The target is a MarR family winged helix-turn-helix transcriptional regulator from Bacillaceae. Its site is mostly helical, combining hydrophobic side chains near both ends of the chain with a stretch rich in charged residues. The binder is a 71-residue miniprotein with three helices. All structures and effects on binding described here are computed, and none has been measured.

Target sequence: MDDKNKEVVEQLFSAFARFHRKDIETTLSMDRRRSEAKLLMLLHENKQGLKISDLSRLMRVTSPFVTQIVTKLESTHLLVRQHDLKDRRIVRVQLTEKGECAAQEVGEKFYEKFKKLTTYLGEKESEQLAFLLNQAFDFFNEEFKNDKSE

Starting binder sequence: SEKEEEEKRLMAQGKSTFKKIIFLMQNGGDEKEKVRLAKELYDLGEQIMKVSDKPGNLAFFFLALIKILFQ

The two are predicted to dock like this:
């Protein structure tokens, strides 16, 4: 019984053992840039603008970190930040025209990479991969919460 | 047994290391520290494969690395 489960786990681990440690290091060295790209894409999908608290929730990061990203992207003219007239602690952000172009470029690069993968795997196989990955992350998140709640 | 105690220690270290990485990612933490912790998590995964035959222990490290890569 454990042998069958161990064999499947070893197959999964073996598939990912093809990752070189350097590939993981490279991914995390670009973590802030990935967060910046996420923020651009969220604003692209919500052209009316989003509050800092909305971005924090959607990106699953802290509001101070969202504020850091917003400040950087505003300094390069990719977005504008406005305070609410009634509550100055509320900040809404929108993409500028330059920001829309940047977000579109991010989306195109992302799409092209995944299009190559889905073409290689096949459409049904790619859909199943996405479904299974989401289920695995849901399982992992619950497992992690249970250990922490002790 | 000696292997069971090492297994427990490695799993505790792995879970702690993973939590630290996630915390840094959520707060925009230092990228060099995230990289250092990722190296540690990877090495712990290699170590657990040598001492554990429990599928759940192996699955933890696999899923932790996936979550870090695709967050």
């Amino acid at each position: 019984m454990d042998d069958k489960n161990k064999e499947v786990v070893e197959q999964l681990f073996s598939a990912f053992a093809r990752f070189h440690r350097k590939d993981i290091e490279t991914t995390l060295s670009m973590d802030r840039r990935r967060s910046e790209a996420k923020l651009l894409m969220l604003l692209h999908e919500n052209k009316q603008g989003l509050k800092i608290s909305d971005l924090s929730r959607l990106m699953r990061v802290t509001s101070p970190f969202v504020t850091q990203i917003v400040t950087k992207l505003e300094s390069t003219h990719l977005l504008v930040r406005q305070h609410d007239l009634k509550d100055r602690r509320i900040v809404r952000v929108q993409l500028t025209e330059k920001g829309e172009c940047a977000a579109q470029e991010v989306g195109e690069k992302f799409y092209e990479k995944f299009k190559k993968l889905t073409t290689y795997l096949g459409e049904k196989e790619s859909e199943q991969l996405a479904f299974l990955l989401n289920q695995a992350f849901d399982f992992f998140n619950e497992e992690f919460k249970n250990d922490k709640s002790e | 047994s000696e292997k069971e105690e090492e297994e427990k220690r490695l799993m505790a270290q792995g879970k702690s290391t993973f939590k630290k990485i996630i915390f840094l990612m959520q707060n925009g933490g230092d990228e060099k520290e995230k990289v250092r912790l990722a190296k540690e998590l990877y090495d712990l995964g290699e170590q657990i494969m040598k001492v554990s035959d429990k599928p759940g222990n192996l699955a933890f490290f696999f899923l932790a690395l996936i979550k870090i890569l695709f967050q």

Each round makes several replacements in the binder and compares the result with the baseline, the best design up to that point.

Round 1 changes Lys15 to Arg, Lys19 to Ser and Leu65 to Arg. Predicted binding is essentially unchanged, and the starting design remains the baseline. Position 15, on the first helix, loses its salt bridge to the target's Asp147, while position 19 has no lasting contact before or after. Arg65 rests more fully against the target's Ile24, and binder Glu31 gains a hydrogen bond, so gains may offset the loss.

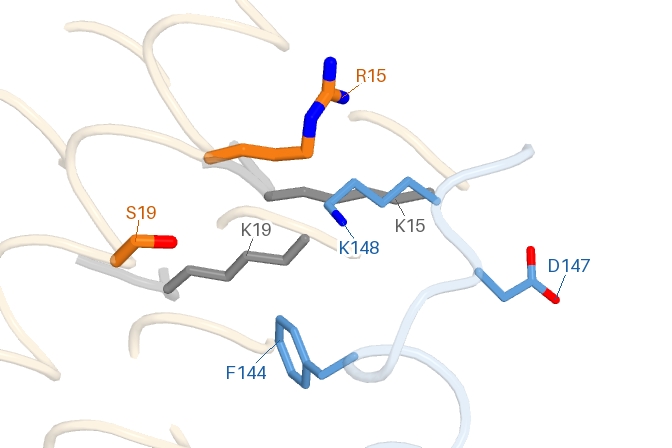
Lys15 to Arg and Lys19 to Ser near target Phe144, Asp147 and Lys148, with old side chains gray, new ones orange and target residues blue. In every panel, a dashed line is a polar contact in that particular model; the description keeps to bonds found in a majority of the models.

Round 2 pairs Glu31 to His with Leu63 to Tyr. The pair is predicted to diminish binding and is dropped. In the baseline, Glu31 on the second helix hydrogen-bonds to the backbone of the target's Arg32, and Leu63 on the third lies against the target's Phe140. The variant cannot be placed reliably, so its contacts are unknown, but histidine lacks the carboxylate that suits backbone NH groups.

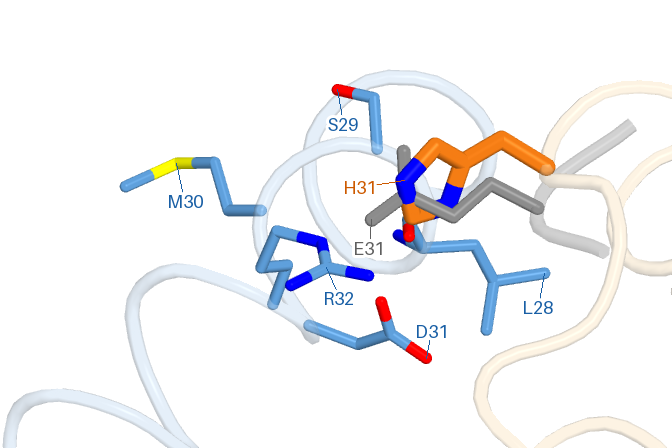
Glu31 to His beside target residues Leu28 through Arg32.

In round 3, Met25 to Gln, Glu31 to Gln and Leu69 to Glu are predicted to diminish binding sharply. No dependable complex emerges. Met25 normally touches the target's Leu28 and Asp31, and Leu69 nestles among the target's Phe19, Ile24 and Thr27. Putting a charge in that largely nonpolar pocket is a plausible cost, as is neutralizing Glu31.

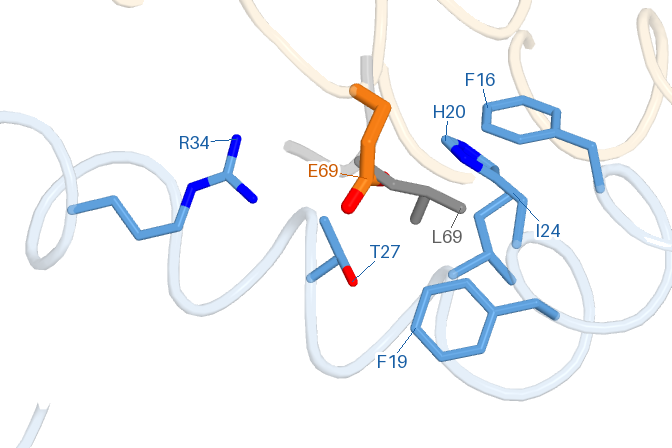
Leu69 to Glu among target Phe19, Ile24, Thr27 and Arg34.

Round 4 tries Phe18 to Tyr, Glu31 to Leu and Lys39 to Glu. Together they are predicted to diminish binding, and the binder's position becomes uncertain. Phe18 had leaned on the target's Phe144. Leucine cannot make Glu31's side-chain hydrogen bond, and Glu39 would face the target's Glu25 with a like charge where lysine formed a salt bridge.

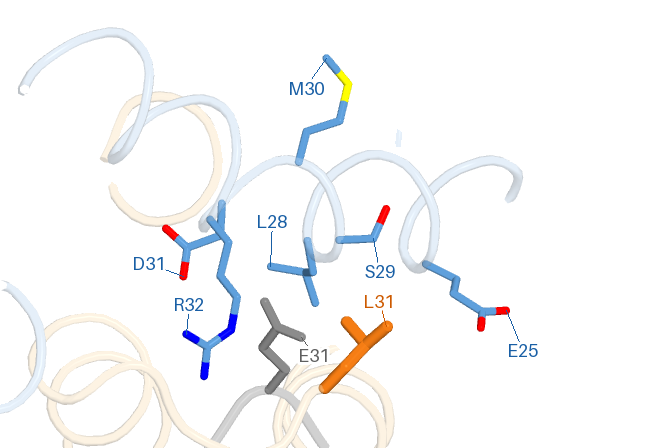
Glu31 to Leu near target Leu28, Ser29, Asp31 and Arg32.

Round 5 brings Thr17 to Val and Lys67 to Phe. Here too the replacements are predicted to diminish binding, without a trustworthy structure. Thr17 has no regular contact with the target, whereas Lys67 hydrogen-bonds to the target's Asn141. A phenyl ring cannot supply that bond, which may contribute.

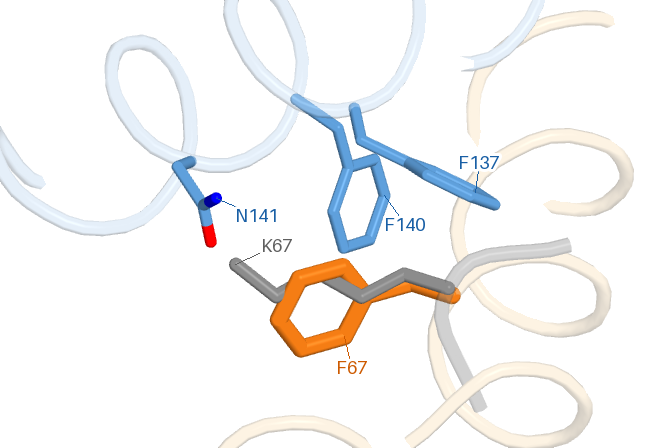
Lys67 to Phe near target Phe137, Phe140 and Asn141.

Round 6 changes Lys39 to Phe and Tyr42 to Gln, both on the second helix. This combination is predicted to boost binding and becomes the baseline. Phe39 gives up the salt bridge to the target's Glu25 and lies against the target's Arg21 and Ile24, the residues Tyr42 used to cover. Gln42 now hydrogen-bonds to the backbone of the target's Phe19. The two seem complementary: the ring moves one helical turn, leaving position 42 free for a polar bond.

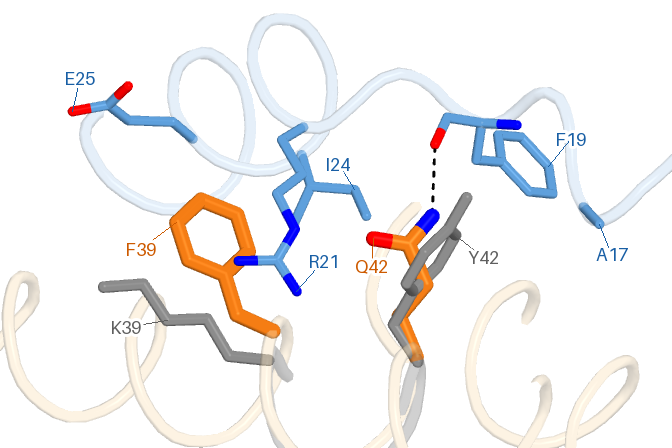
Tyr42 to Gln and Lys39 to Phe beside target Phe19, Arg21, Ile24 and Glu25.

Round 7 combines Glu31 to Asp, Phe62 to Leu and Phe70 to Met. The set is predicted to diminish binding greatly. The shorter Asp31 loses the backbone hydrogen bonds to target residues 31 and 32 and sits near the target's own Asp31, a like charge. Leu62 still touches the target's Phe16 and adds Phe13, and Met70 reaches the target's Phe137, but binder Ile66 loses that same ring. Keeping the charge at 31 appears insufficient without the reach.

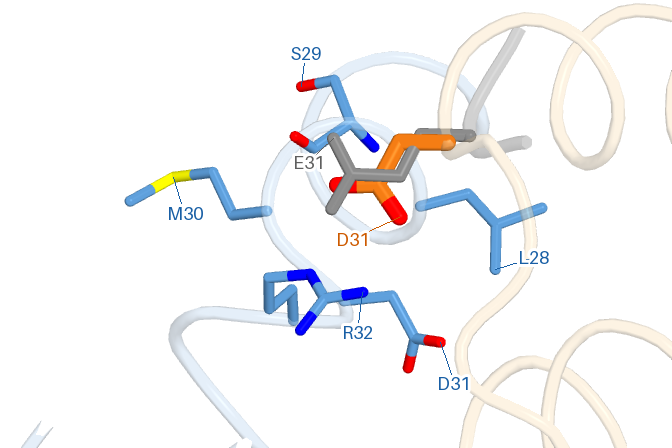
Glu31 to Asp beside target Ser29, Asp31 and Arg32.

In round 8, Phe62 to Val and Leu63 to Phe are predicted to diminish binding steeply. The old side chains meet the target's Phe16 and Phe140, respectively. Both new ones remain hydrophobic, and with no reliable placement of the variant, contacts do not explain the drop.

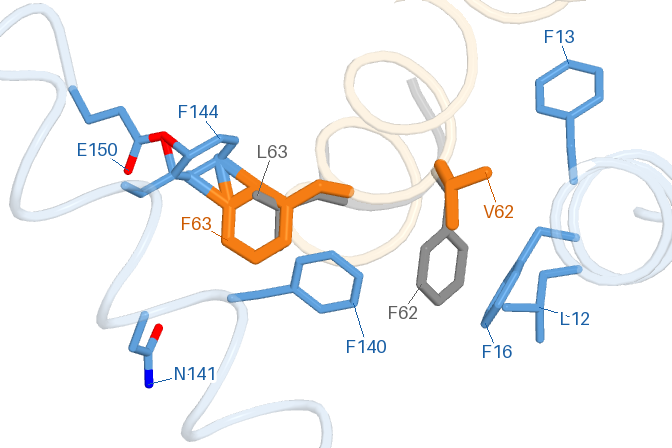
Phe62 to Val and Leu63 to Phe near target Phe13, Phe16, Phe140 and Phe144.

Round 9 introduces Met49 to Pro, Ile68 to Lys and Leu69 to Phe. These are predicted to diminish binding severely, leaving the arrangement of the complex in doubt. Proline may disturb the second helix where Met49 meets the target's Phe13. Lysine brings charge to a position touching the target's Leu28, and phenylalanine may crowd Leu69's pocket.

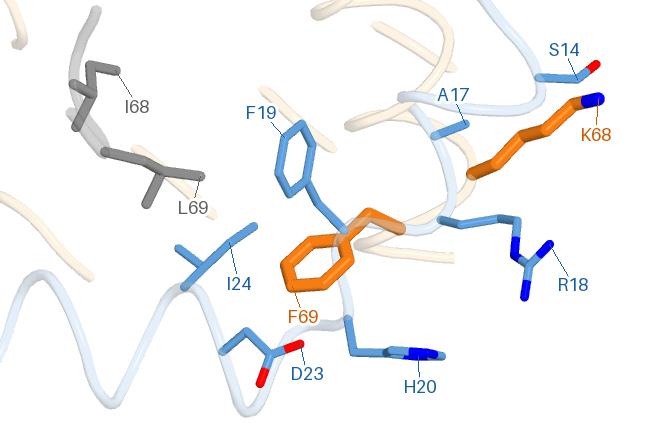
Leu69 to Phe and Ile68 to Lys, overlaid on the baseline's pose, near target Phe19, His20 and Ile24.

Round 10 tests Met25 to Gln with Ile66 to Leu. Predicted binding holds about level, and neither is kept. Gln25 turns a nonpolar contact with the target's Asp31 into a hydrogen bond, a natural use for an amide. Leu66 retains the target's Phe137 but loses Phe19, and binder residues 31 and 68 each lose a hydrogen bond to the target, perhaps cancelling the gain.

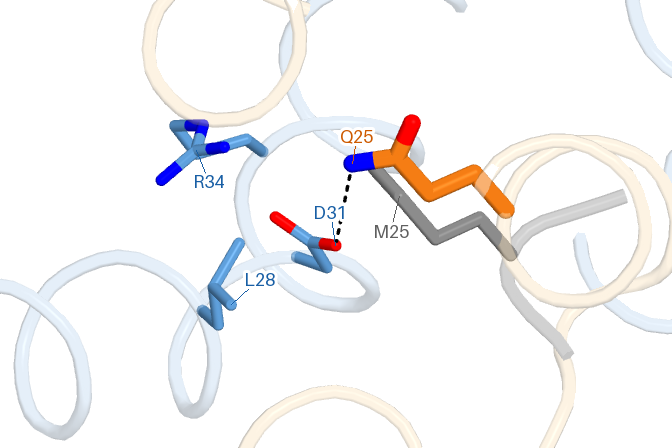
Met25 to Gln near target Leu28, Asp31 and Arg34.

Round 11 makes Val35 to Asp and Leu63 to Met, which are predicted to diminish binding by a wide margin. No convincing pose is found. Val35 lies against the target's Glu25 and Leu28, where aspartate would meet both a like charge and a nonpolar surface. Methionine beside the target's Phe140 looks milder, though it is not tested alone.

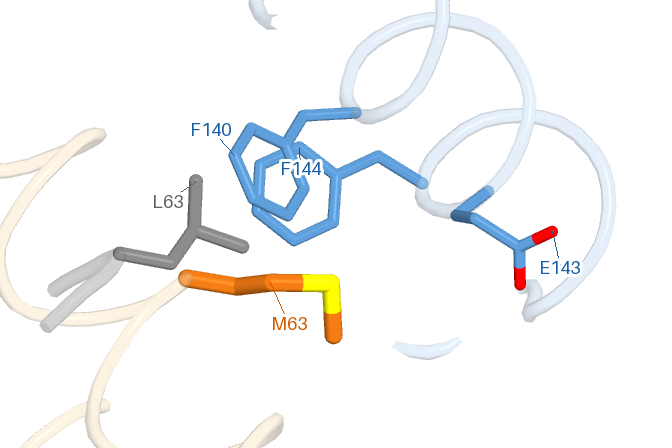
Leu63 to Met near target Phe140, Glu143 and Phe144.

Round 12 joins Met25 to Gln, Lys34 to Met and Leu63 to Phe. The trio is predicted to boost binding, and all three enter the baseline. Gln25 again hydrogen-bonds to the target's Asp31. Met34 surrenders a salt bridge to that aspartate but still touches it and adds the target's Leu28, while Phe63 spans the target's Phe140 and Phe144. Broader hydrophobic contact, with Asp31 still given a polar partner, may explain the gain.

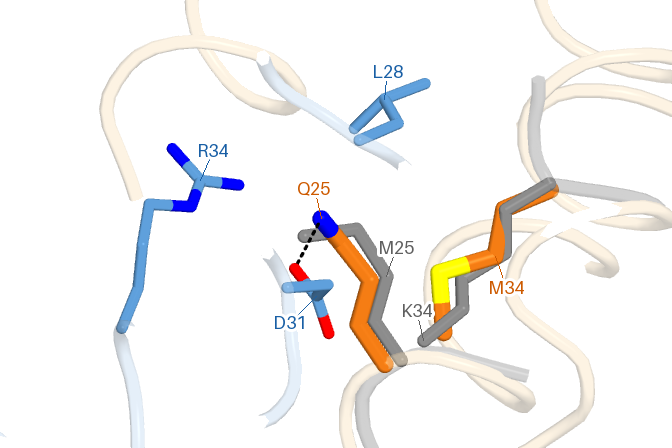
Met25 to Gln and Lys34 to Met around target Leu28, Asp31 and Arg34.

In round 13, Phe39 to Tyr, Ile68 to Ala and Phe70 to Tyr are predicted to diminish binding strongly. Tyr39 keeps its packing and adds a hydrogen bond to the backbone of the target's Arg21, although binder Gln42 loses its bond to that residue. Ala68 only grazes the target's Leu28 and no longer bonds to Arg34, and Tyr70 loosens from the target's Phe19. Weakened contact at the third helix's end is a likely cost.

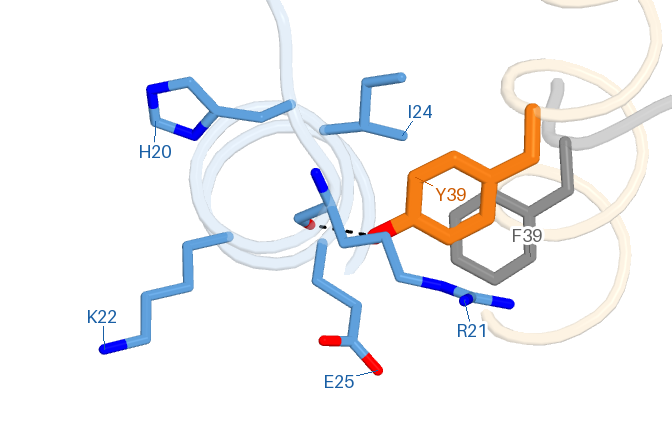
Phe39 to Tyr beside target Arg21, Ile24 and Glu25.

Round 14 changes Phe39 to Asp and Phe62 to Pro. Together they are predicted to diminish binding sharply. Asp39 forms a salt bridge with the target's Arg21 but abandons the packing against it and Ile24. Pro62 touches the target's Phe13 instead of Phe16, and it probably strains the third helix because proline has no backbone NH.

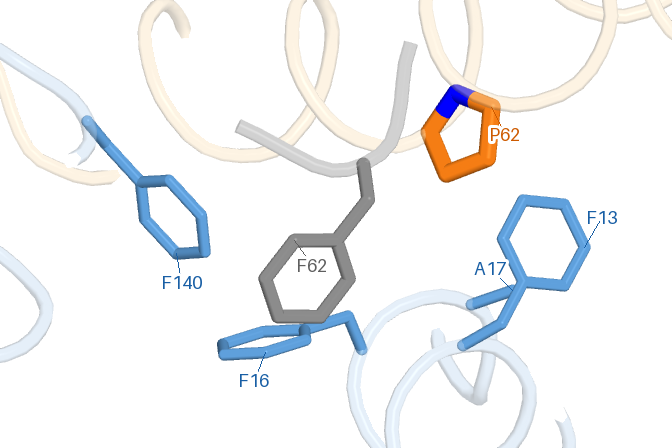
Phe62 to Pro near target Phe13, Phe16 and Phe140.

Round 15 makes Phe60 to Met and Phe62 to Leu. The pair is predicted to diminish binding heavily. Met60 leaves the target's Phe144 for Asp147, a poorer partner for a nonpolar chain, while Leu62 touches the target's Phe13 and Phe16. Binder Glu31 and Gln42 each lose a hydrogen bond to the target backbone, suggesting that the effect spreads across the interface.

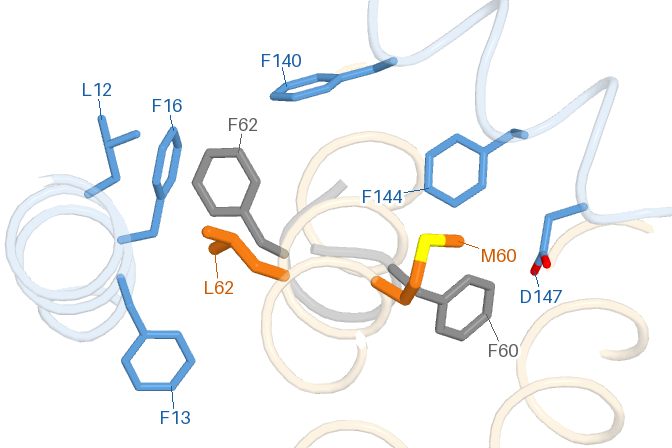
Phe62 to Leu and Phe60 to Met near target Phe13, Phe16, Phe144 and Asp147.

In round 16, Asn27 to Leu, Glu31 to His and Phe63 to Ile are predicted to diminish binding greatly. Leu27 touches the target's Thr62 but cannot hydrogen-bond to it as asparagine does. His31 retains contact with the target's Ser29 and loses the backbone bonds. Ile63 keeps the target's Phe140, exchanging Phe144 for Phe137. The lost polar anchors offer the simplest explanation.

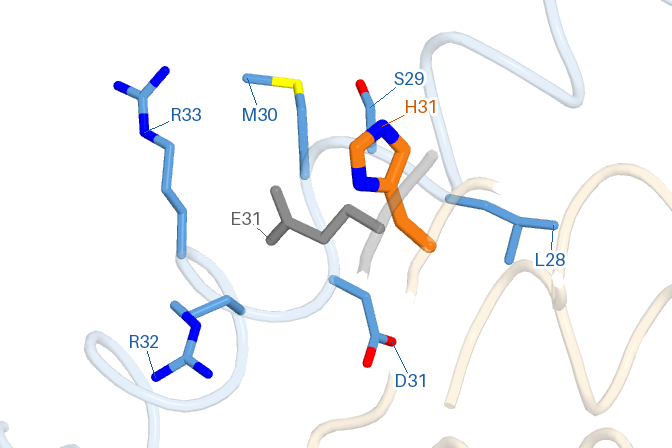
Glu31 to His beside target Ser29, Asp31 and Arg32.

Round 17 combines Phe62 to Val, Phe63 to Leu and Phe70 to Ser. This set is predicted to boost binding and becomes the baseline. Val62 still reaches the target's Phe16, the restored Leu63 meets the target's Ala136 and Phe140, and Ser70 gives up the target's Phe19. Binder Phe18 gains the target's Phe140, and binder Lys19 bonds to the backbone of the target's Asp147. Smaller side chains may let the helices settle differently. Val62 also appears in round 8 with the opposite outcome, so its surroundings evidently matter.

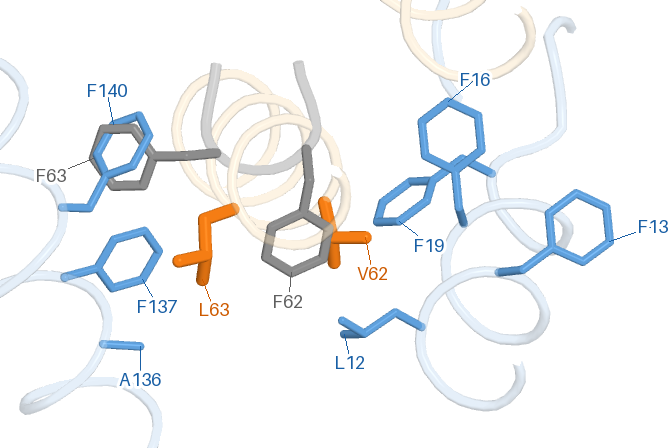
Phe63 to Leu and Phe62 to Val near target Phe16, Ala136, Phe137 and Phe140.

Round 18 tries Gln25 to Asn, Asp53 to Glu and Leu63 to Tyr. They are predicted to diminish binding severely, and no reliable pose remains. Asparagine may be too short to reach the target's Asp31, and tyrosine may fit poorly beside the target's Ala136 and Phe140. Asp53, in a binder loop, had only brushed the target's Asn5 and Val9.

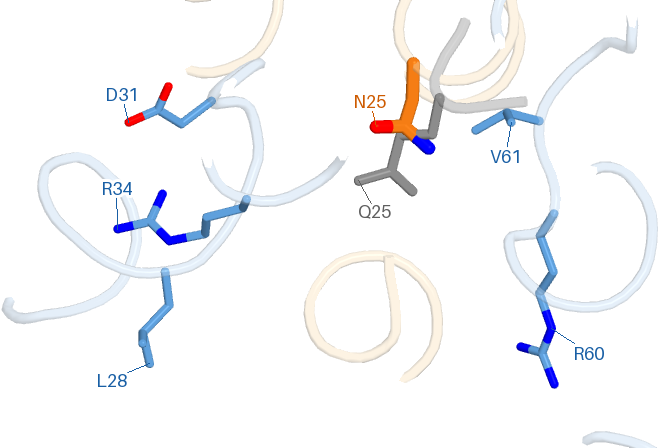
Gln25 to Asn near target Leu28, Asp31 and Arg34.

The best design is that of round 17, with a confidently modelled interface and predicted binding far above the start. It carries Met25 to Gln, Lys34 to Met, Lys39 to Phe, Tyr42 to Gln, Phe62 to Val and Phe70 to Ser.

Final binder sequence: SEKEEEEKRLMAQGKSTFKKIIFLQQNGGDEKEMVRLAFELQDLGEQIMKVSDKPGNLAFFVLALIKILSQ

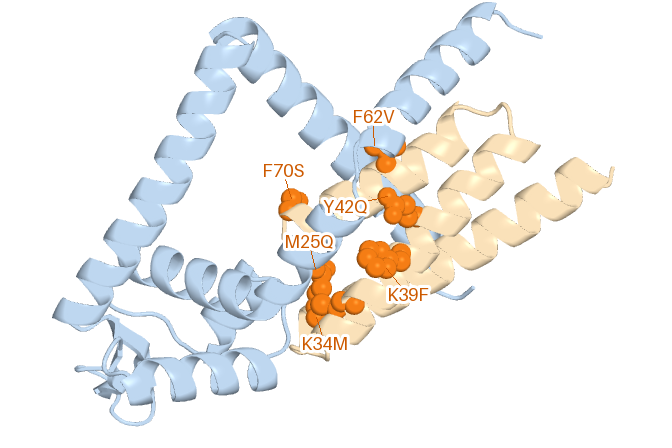
The final complex, with the target pale blue, the binder pale orange and side chains that differ from the start as orange spheres.

Because replacements always come in groups, lessons about single positions remain inferences. The predictions favor a hydrophobic third helix against the target's phenylalanines: binder Val62 on Phe16, Phe60 and Leu63 on Phe140, and Ile66 on Phe19 and Phe137. Binder Ile68 and Leu69 extend that surface toward the target's Leu28 and Ile24. More bulk is not always preferred, and positions 62, 63 and 70 are best chosen together.

On the polar side, the predictions favor glutamate at binder position 31 to reach the backbone of the target's Asp31 and Arg32, with Gln25 and Met34 also meeting Asp31, and Asn27 bonding to the target's Thr62. Near the target's Phe19, Arg21 and Ile24, they favor a ring at 39 paired with glutamine at 42. They weigh against replacing Glu31, prolines within the helices, tyrosine at 63, acids at 35 or 39, and charges at 68 or 69.